Substitutions in a minibinder against a DUF5063 domain-containing protein

The target is a DUF5063 domain-containing protein from Bacteroidota.

Target sequence, possibly a single domain: MTIQLIYAINQVIKFGLEPNLTINKNERDLLLERSLINIYSLYFDINYEYDDADYKEYNEYKYADIRKNVEHNFPDFGFYTNALDILNLENKDNFGLGDATDDLTDIILDLLQIKWRIENNSPNDGLWYFQLIFHGHTQQHIIDLLNYLKQRK

Starting binder sequence: VPIDFVDDEYRMAQHNRGQIEGFSDESIDIFLRRLLGVILDDELVQEIIESVQAADSPYLSILANLRRLRSDFLNDPAFLAKHYRPPP

This is the structural model for those sequences.
């Protein structure tokens, strides 16, 4: 589980950690799409055990350049319209503005904390955080970004 | 989304019920900071910790606090604005 998760995380976070990735647009998008799907699938396999170990705190300001690097590696990413409450069929004016760069940046920041907890604390701490953050925050960004990638083809 | 976090926190508390029943006050503090501190301000986390530490059943108190939190997030915009800290 943890090896597969770290591998999938590394395939996504490189787009926020490396300022000048040399990869053609079609290979870039395919790799991103596959890696996001792999992370999504691994969420359903989470198996953690709570412990009260003295875990170190993550510094949420540790990575300052993630958005900047995403912008550089994906200069063609932009905005899209998004339905805000898709289950409310009576609200015909329920559209917002989505931002693919923000989606990928937010995904990468979540993945960086999962990885940091696995590497610096324990697999249990990382999987605890993955369980806690994915449904409430990461998952919708992945869904929106995958839809954006689909619609662009 | 705020409700999704609270629902996951509720399920995580249920998953750990056997351990929670044996928690000391220190273990309650650690557990709740790890569970709730991702999306709640420190003042509310501390209030919930103290409420659970004072209760006869830590497990039942945690679940009751999460049900109350869920209701307040749904029905009280001022409460949500004050206490919810979205992930970065």
């Amino acid at each position: 589980m943890t090896i597969q998760l770290i591998y999938a995380i590394n395939q996504v976070i490189k787009f926020g950690l490396e300022p000048n990735l040399t990869i053609n647009k079609n290979e870039r998008d395919l790799l991103l799409e596959r890696s996001l799907i792999n992370i999504y699938s691994l969420y359903f396999d989470i198996n953690y055990e709570y412990d009260d170990a003295d875990y170190k705190e993550y510094n949420e300001y540790k990575y300052a350049d993630i958005r900047k690097n995403v912008e550089h590696n994906f200069p063609d990413f932009g905005f899209y319209t998004n339905a805000l409450d898709i289950l409310n069929l009576e609200n015909k004016d329920n559209f917002g503005l989505g931002d693919a760069t923000d989606d990928l940046t937010d995904i990468i920041l979540d993945l960086l904390q999962i990885k940091w907890r696995i590497e610096n604390n324990s697999p249990n701490d990382g999987l605890w955080y993955f369980q806690l953050i994915f449904h409430g925050h990461t998952q919708q960004h992945i869904i929106d970004l995958l839809n954006y990638l689909k619609q662009r083809k | 989304v705020p409700i999704d976090f609270v629902d996951d926190e509720y399920r995580m508390a249920q998953h750990n019920r056997g351990q929670i029943e044996g928690f000391s006050d220190e273990s309650i503090d650690i557990f709740l900071r790890r569970l709730l501190g991702v999306i709640l301000d420190d003042e509310l986390v501390q209030e919930i910790i103290e409420s659970v530490q004072a209760a006869d059943s830590p497990y039942l108190s945690i679940l009751a606090n999460l049900r109350r939190l869920r209701s307040d997030f749904l029905n009280d915009p001022a409460f949500l604005a004050k206490h919810y800290r979205p992930p970065p």

All structures and outcomes here are computed predictions, and none rests on a binding measurement.

Q: The starting binder is the first running best. Its Val1 makes a backbone hydrogen bond with target Gly136, its Asp8 hydrogen-bonds to target His135, and its Leu35 rests on target Trp128. What do V1S, D8T and L35M do?

A: They are predicted to impair binding severely and are dropped. The variant cannot be placed reliably on the target, so its contacts are unknown. Flexible methionine may fit the tryptophan less well than leucine, but the three effects cannot be separated.

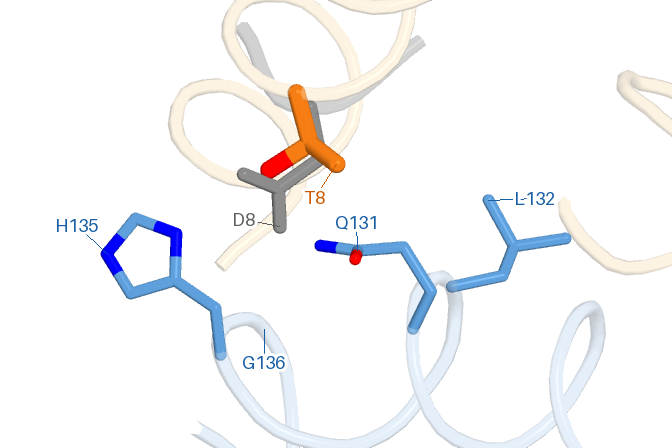
D8T laid onto the starting pose near target His135 and Gly136, with the old side chain gray, the new one orange and target residues blue. Dashes in these pictures mark polar contacts in a single prediction; the text follows the consensus of the predictions, so the two can differ.

Q: In binder helix 1, Asp4 and Asp8 lie against target His135, while binder Asn16 grazes target Tyr48, Tyr50 and Trp128. How does a variant with D4N, D8G and N16T fare?

A: It is expected to be a far weaker binder, and the start stays. No dependable complex emerges. Glycine cannot make a side-chain hydrogen bond and tends to loosen helices, which may contribute.

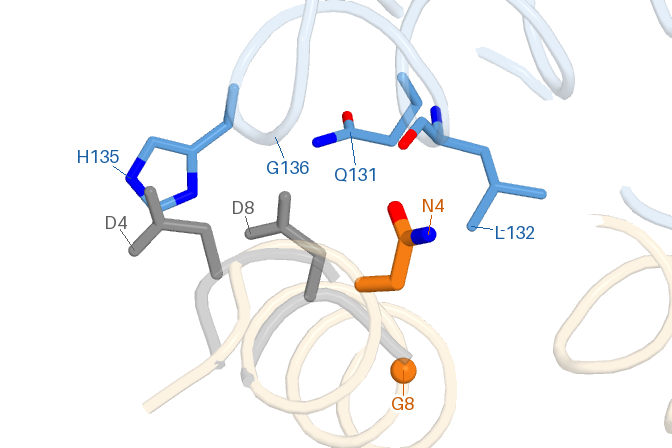
D8G and D4N overlaid on the starting pose, beside target Leu132 and His135.

Q: Binder Phe5 covers target Leu132, Ile133 and Gly136, and binder Asn16 makes only glancing contact. Binder Arg34 hydrogen-bonds to the backbone of target Asp51 and Ala53. What follows from F5Q, N16W and R34W?

A: Binding is predicted to weaken greatly, so none is kept. The bound arrangement is uncertain. Plausibly, glutamine covers the hydrophobic patch poorly, and tryptophan cannot reproduce arginine's bonds to the target loop.

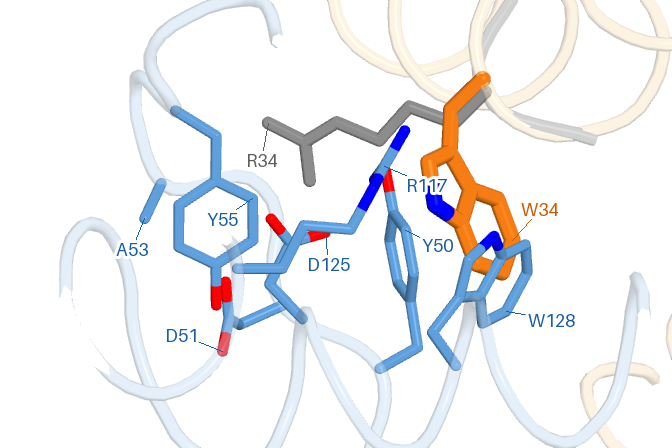
R34W superimposed on the starting pose, with target Asp51, Ala53 and Tyr55.

Q: Binder Met12 nestles among target Tyr48, Trp128, Gln131 and Leu132. Binder Phe23 and Phe31 meet target Tyr50, the latter also reaching Trp128. What is the effect of M12F, F23K and F31W?

A: The set is predicted to be strongly deleterious and is discarded. Without a trustworthy pose the cause is conjecture: larger rings may crowd the target's aromatic residues, while lysine removes a ring from beside them.

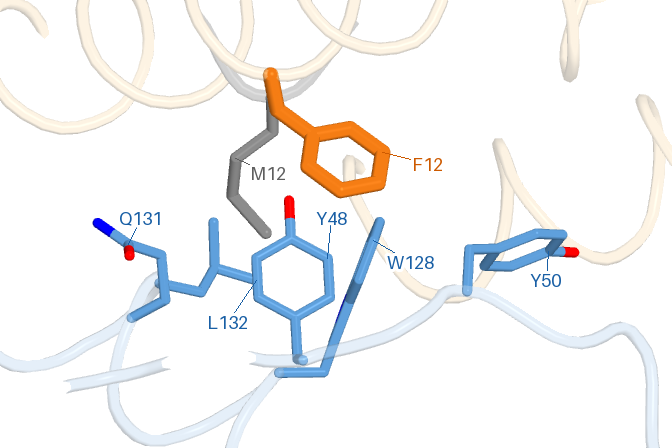
M12F placed on the starting pose, among target Tyr48, Trp128 and Leu132.

Q: Binder Asp4 touches target His135, binder Phe5 covers the patch around target Ile133, and binder Arg34 holds the target's Asp51 loop. What happens with D4P, F5S and R34E?

A: This variant is predicted to bind much more weakly, leaving the start in place. Its position on the target is unresolved. Proline may disturb helix 1, serine offers little hydrophobic surface, and glutamate may be repelled by target Asp51, Asp52 and Asp54.

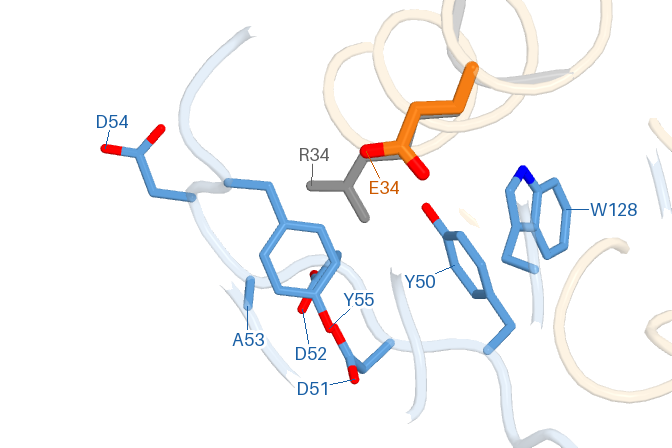
R34E laid onto the starting pose, next to target Asp51, Asp52 and Asp54.

Q: Binder Phe31 sits against target Tyr50 and Trp128, binder Arg34 bonds to the acidic target loop, and the binder's terminal Pro88 brushes target His137. How do F31Y, R34E and P88H compare with the running best?

A: They are predicted to weaken binding sharply and are not retained. No reliable contacts can be read. Charge repulsion at binder position 34 is again a candidate, as is the cost of burying a tyrosine hydroxyl.

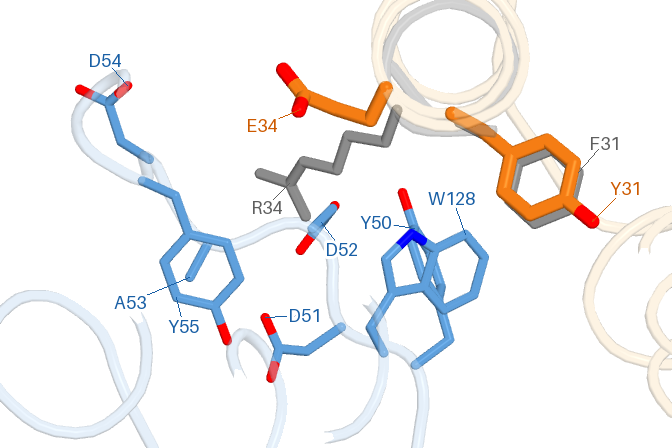
R34E and F31Y overlaid on the starting pose, near target Tyr50, Asp52 and Trp128.

Q: Binder Arg11 has no lasting contact with the target, whereas binder Leu35, in helix 2, leans on target Trp128. What do R11L and L35F bring?

A: A much weaker binder is expected, so the start remains the running best. The complex cannot be modelled with confidence. Phenylalanine may be too bulky for leucine's place, although an indirect effect of losing the arginine is also possible.

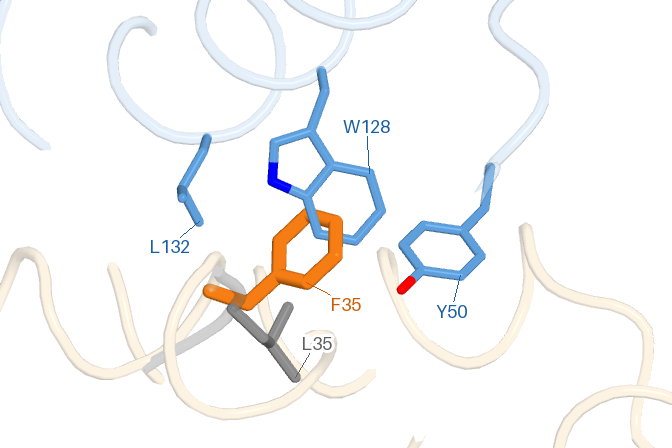
L35F superimposed on the starting pose, with target Tyr50, Trp128 and Leu132.

Q: Binder Val1 bonds through its backbone to target Gly136. Binder Ile30 and Pro88 only skim target Tyr50 and His137, respectively. What results from V1S, I30R and P88H?

A: Together they are predicted to strengthen binding greatly, and this variant becomes the running best. Binder Ser1 keeps the backbone bond. Binder Arg30 forms a salt bridge with target Asp52, which also gains a hydrogen bond from binder Ser27. Binder His88 lies against target Leu109 and hydrogen-bonds to target Asp110. The gain probably reflects two marginal positions finding acidic partners, though no substitution can be credited alone.

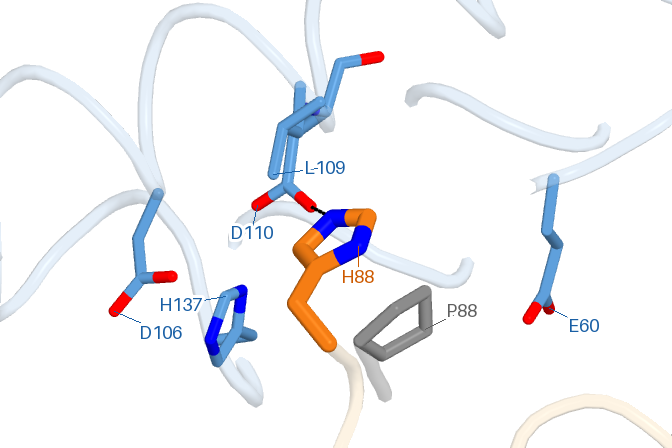
P88H with target Leu109, Asp110 and His137.

Q: Binder Asp8 both rests against and hydrogen-bonds to target His135, and binder Arg11 lacks a steady target partner. What is the effect of D8T and R11Q?

A: The pair is predicted to be beneficial and joins the running best. Binder Thr8 keeps the hydrogen bond, binder Gln11 still has no steady partner, and binder Glu9 now meets target Leu132. Helix 1 may settle differently, but these small contact changes do not clearly explain the gain.

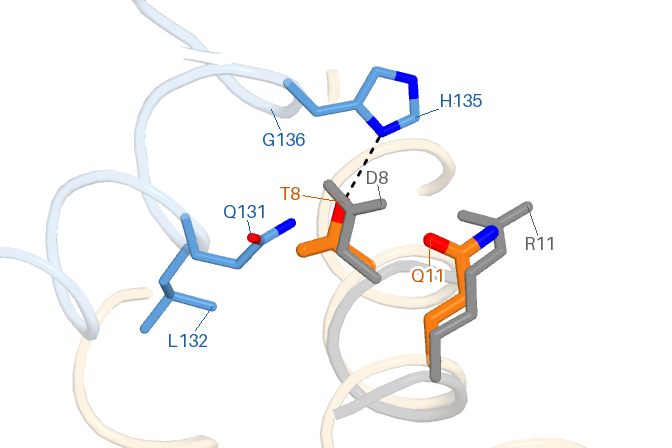
D8T and R11Q near target Gln131, Leu132 and His135.

Q: Binder Asn16 lightly touches target Tyr48, Tyr50 and Trp128, and binder Phe31 presses against the last two. How does a variant with N16Q and F31I fare?

A: It is predicted to bind far more weakly and is set aside. Binder Gln16 contacts target Glu49 and Tyr50, bonding to the latter's backbone, while binder Ile31 lies against target Asp51 and Asp52. Other contacts appear, but binder Phe5, His15 and Gln19 lose their packing against target His137, Tyr48 and Tyr50, respectively. The new contacts apparently fail to compensate for disrupted aromatic packing.

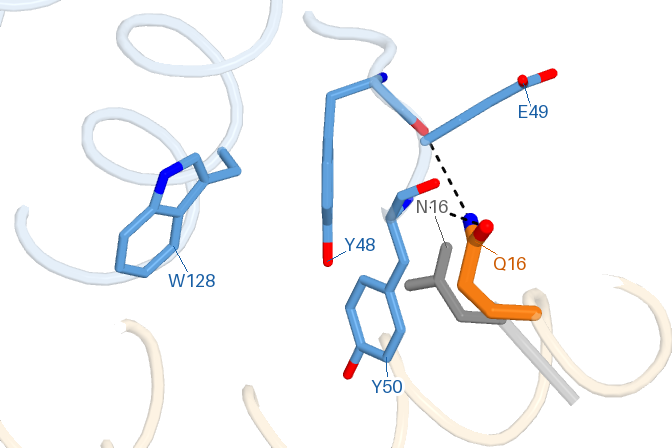
N16Q beside target Tyr48, Glu49, Tyr50 and Trp128.

Q: Binder Ser27 hydrogen-bonds to target Asp52, binder Ser51 in helix 3 has no stable target contact, and binder His88 engages target Leu109 and Asp110. What do S27Q, S51E and H88R do?

A: They are predicted to be roughly neutral, and the running best is unchanged. Binder Gln27 preserves the hydrogen bond, and binder Glu51 finds no steady partner. Binder Arg88 still touches target Leu109 and forms salt bridges with target Asp106 and Asp110. Desolvating and ordering a long side chain may offset what those bridges offer.

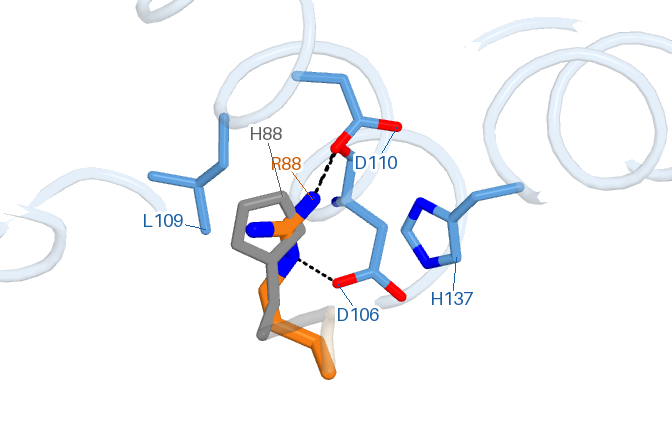
H88R with target Asp106, Leu109 and Asp110.

Q: Binder Glu9 touches target Leu132, binder Leu35 rests on target Trp128, and binder Pro87 fits against target Ile133 and His137. What follows from E9Y, L35M and P87A?

A: The combination is predicted to be highly deleterious and is dropped. Binder Tyr9 still meets target Leu132, but binder Met35 scarcely reaches target Trp128, and binder Ala87 merely grazes target Glu60. Binder His88 trades target Leu109 and Asp110 for a hydrogen bond to target His137. Proline's rigidity may have positioned the tail, and methionine again looks a poor substitute for leucine.

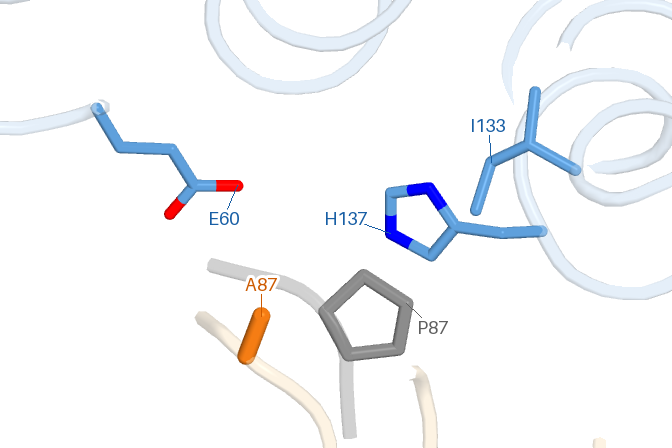
P87A near target Glu60, Ile133 and His137.

Q: Binder Met12 contacts target Trp128, Gln131 and Leu132. Binder Gln19 lies on target Tyr50 and bonds to its backbone, and binder Arg30 pairs with target Asp52. What happens with M12V, Q19W and R30N?

A: They are predicted to impair binding greatly, so none is carried forward. Binder Val12 retains only target Trp128, and binder Trp19 hardly meets target Tyr50. Binder Asn30 hydrogen-bonds to target Tyr50 and Asp52 but cannot form a salt bridge. Lost reach, a lost backbone bond and lost charge could each contribute.

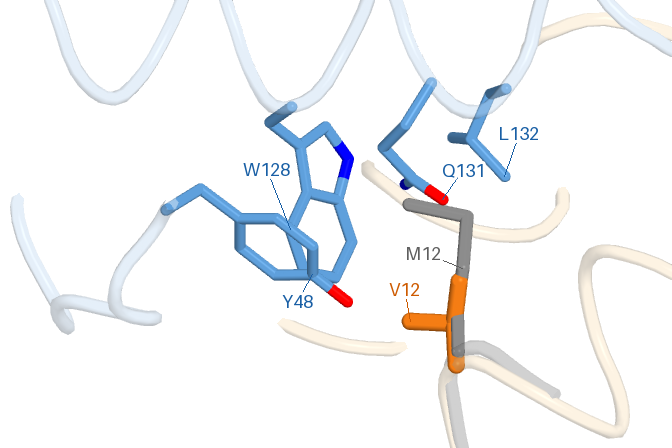
M12V among target Tyr48, Trp128, Gln131 and Leu132.

Q: Binder Glu9 sits against target Leu132, and binder Asn16 skims the target's aromatic cluster. Binder Arg34 touches target Tyr55 and bonds to the backbone of target Asp51 and Ala53. What do E9M, N16T and R34K bring?

A: They are predicted to improve binding, giving a new running best. Binder Met9 keeps the leucine contact, and binder Thr16 settles against target Tyr50. Binder Lys34 retains both backbone bonds while lying along target Tyr50 and Trp128. Binder Arg30 extends its hold to target Asp54, although binder Phe31 loses target Trp128. Better matching of nonpolar surfaces is a plausible explanation.

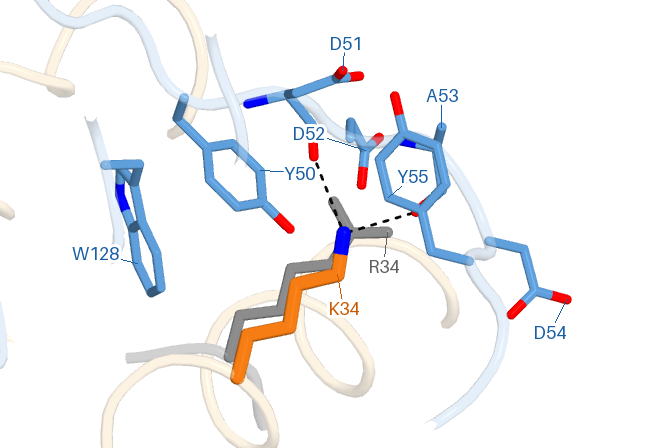
R34K with target Tyr50, Asp51, Ala53 and Trp128.

Q: Binder Lys34 now spans target Tyr50, Trp128 and the acidic loop's backbone, while binder Ser57, in a loop, has no persistent target contact. What is the effect of K34R and S57D?

A: Binding is predicted to stay about the same, and neither is adopted. Binder Arg34 makes the same backbone bonds and touches target Tyr55 and Trp128. Binder Asp57 has no steady partner, and binder Arg30 loses some contact with target Asp52 and Asp54. Either positive residue seems to serve, suggesting that the previous gain owed more to E9M, N16T or both.

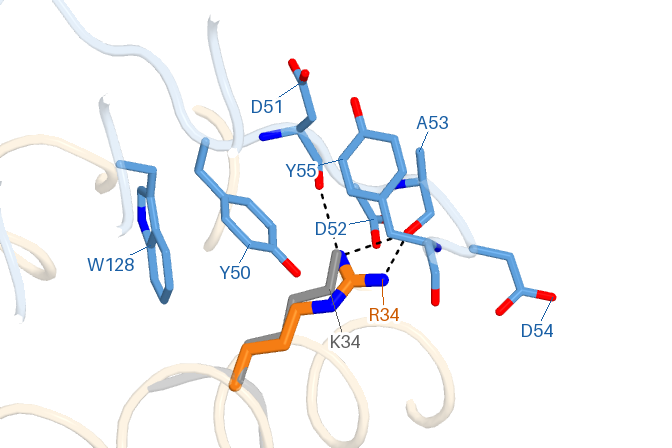
K34R with target Asp51, Ala53, Tyr55 and Trp128.

The overall best design carries V1S, D8T, E9M, R11Q, N16T, I30R, R34K and P88H. Its interface is modelled with confidence, and it is predicted to bind far more tightly than the start.

Final binder sequence: SPIDFVDTMYQMAQHTRGQIEGFSDESIDRFLRKLLGVILDDELVQEIIESVQAADSPYLSILANLRRLRSDFLNDPAFLAKHYRPPH

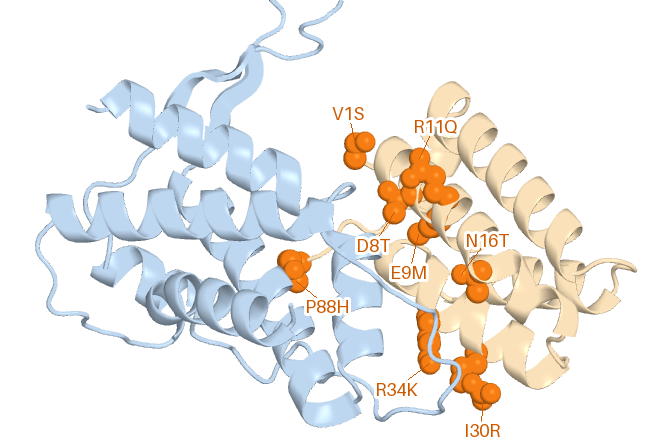
The whole final complex, with the target pale blue, the binder pale orange and side chains that differ from the start as orange spheres.

The predictions favor a binder that combines closely fitted hydrophobic packing with partners for the target's acidic residues, although each positional preference is inferred from grouped substitutions. The target surface from Trp128 to Ile133 is best served by an aromatic ring at binder position 5, long nonpolar side chains at 9 and 12, and leucine at 35, supported by binder Thr8 and Val38. Target Tyr50 is enclosed by binder Thr16, Gln19, Phe23 and Phe31, a mix of rings and hydrogen-bonding side chains.

The target's acidic loop, Asp51 to Asp54, favors arginine at binder position 30 and lysine or arginine at 34. In the binder's tail, the predictions favor Pro87 followed by histidine or arginine to reach target Leu109 and Asp110. They disfavor variants that put negative charge or a bulky ring at binder position 34, make position 5 polar, resize the side chains at 12 or 31, replace Leu35 or Pro87, or introduce glycine or proline into helix 1.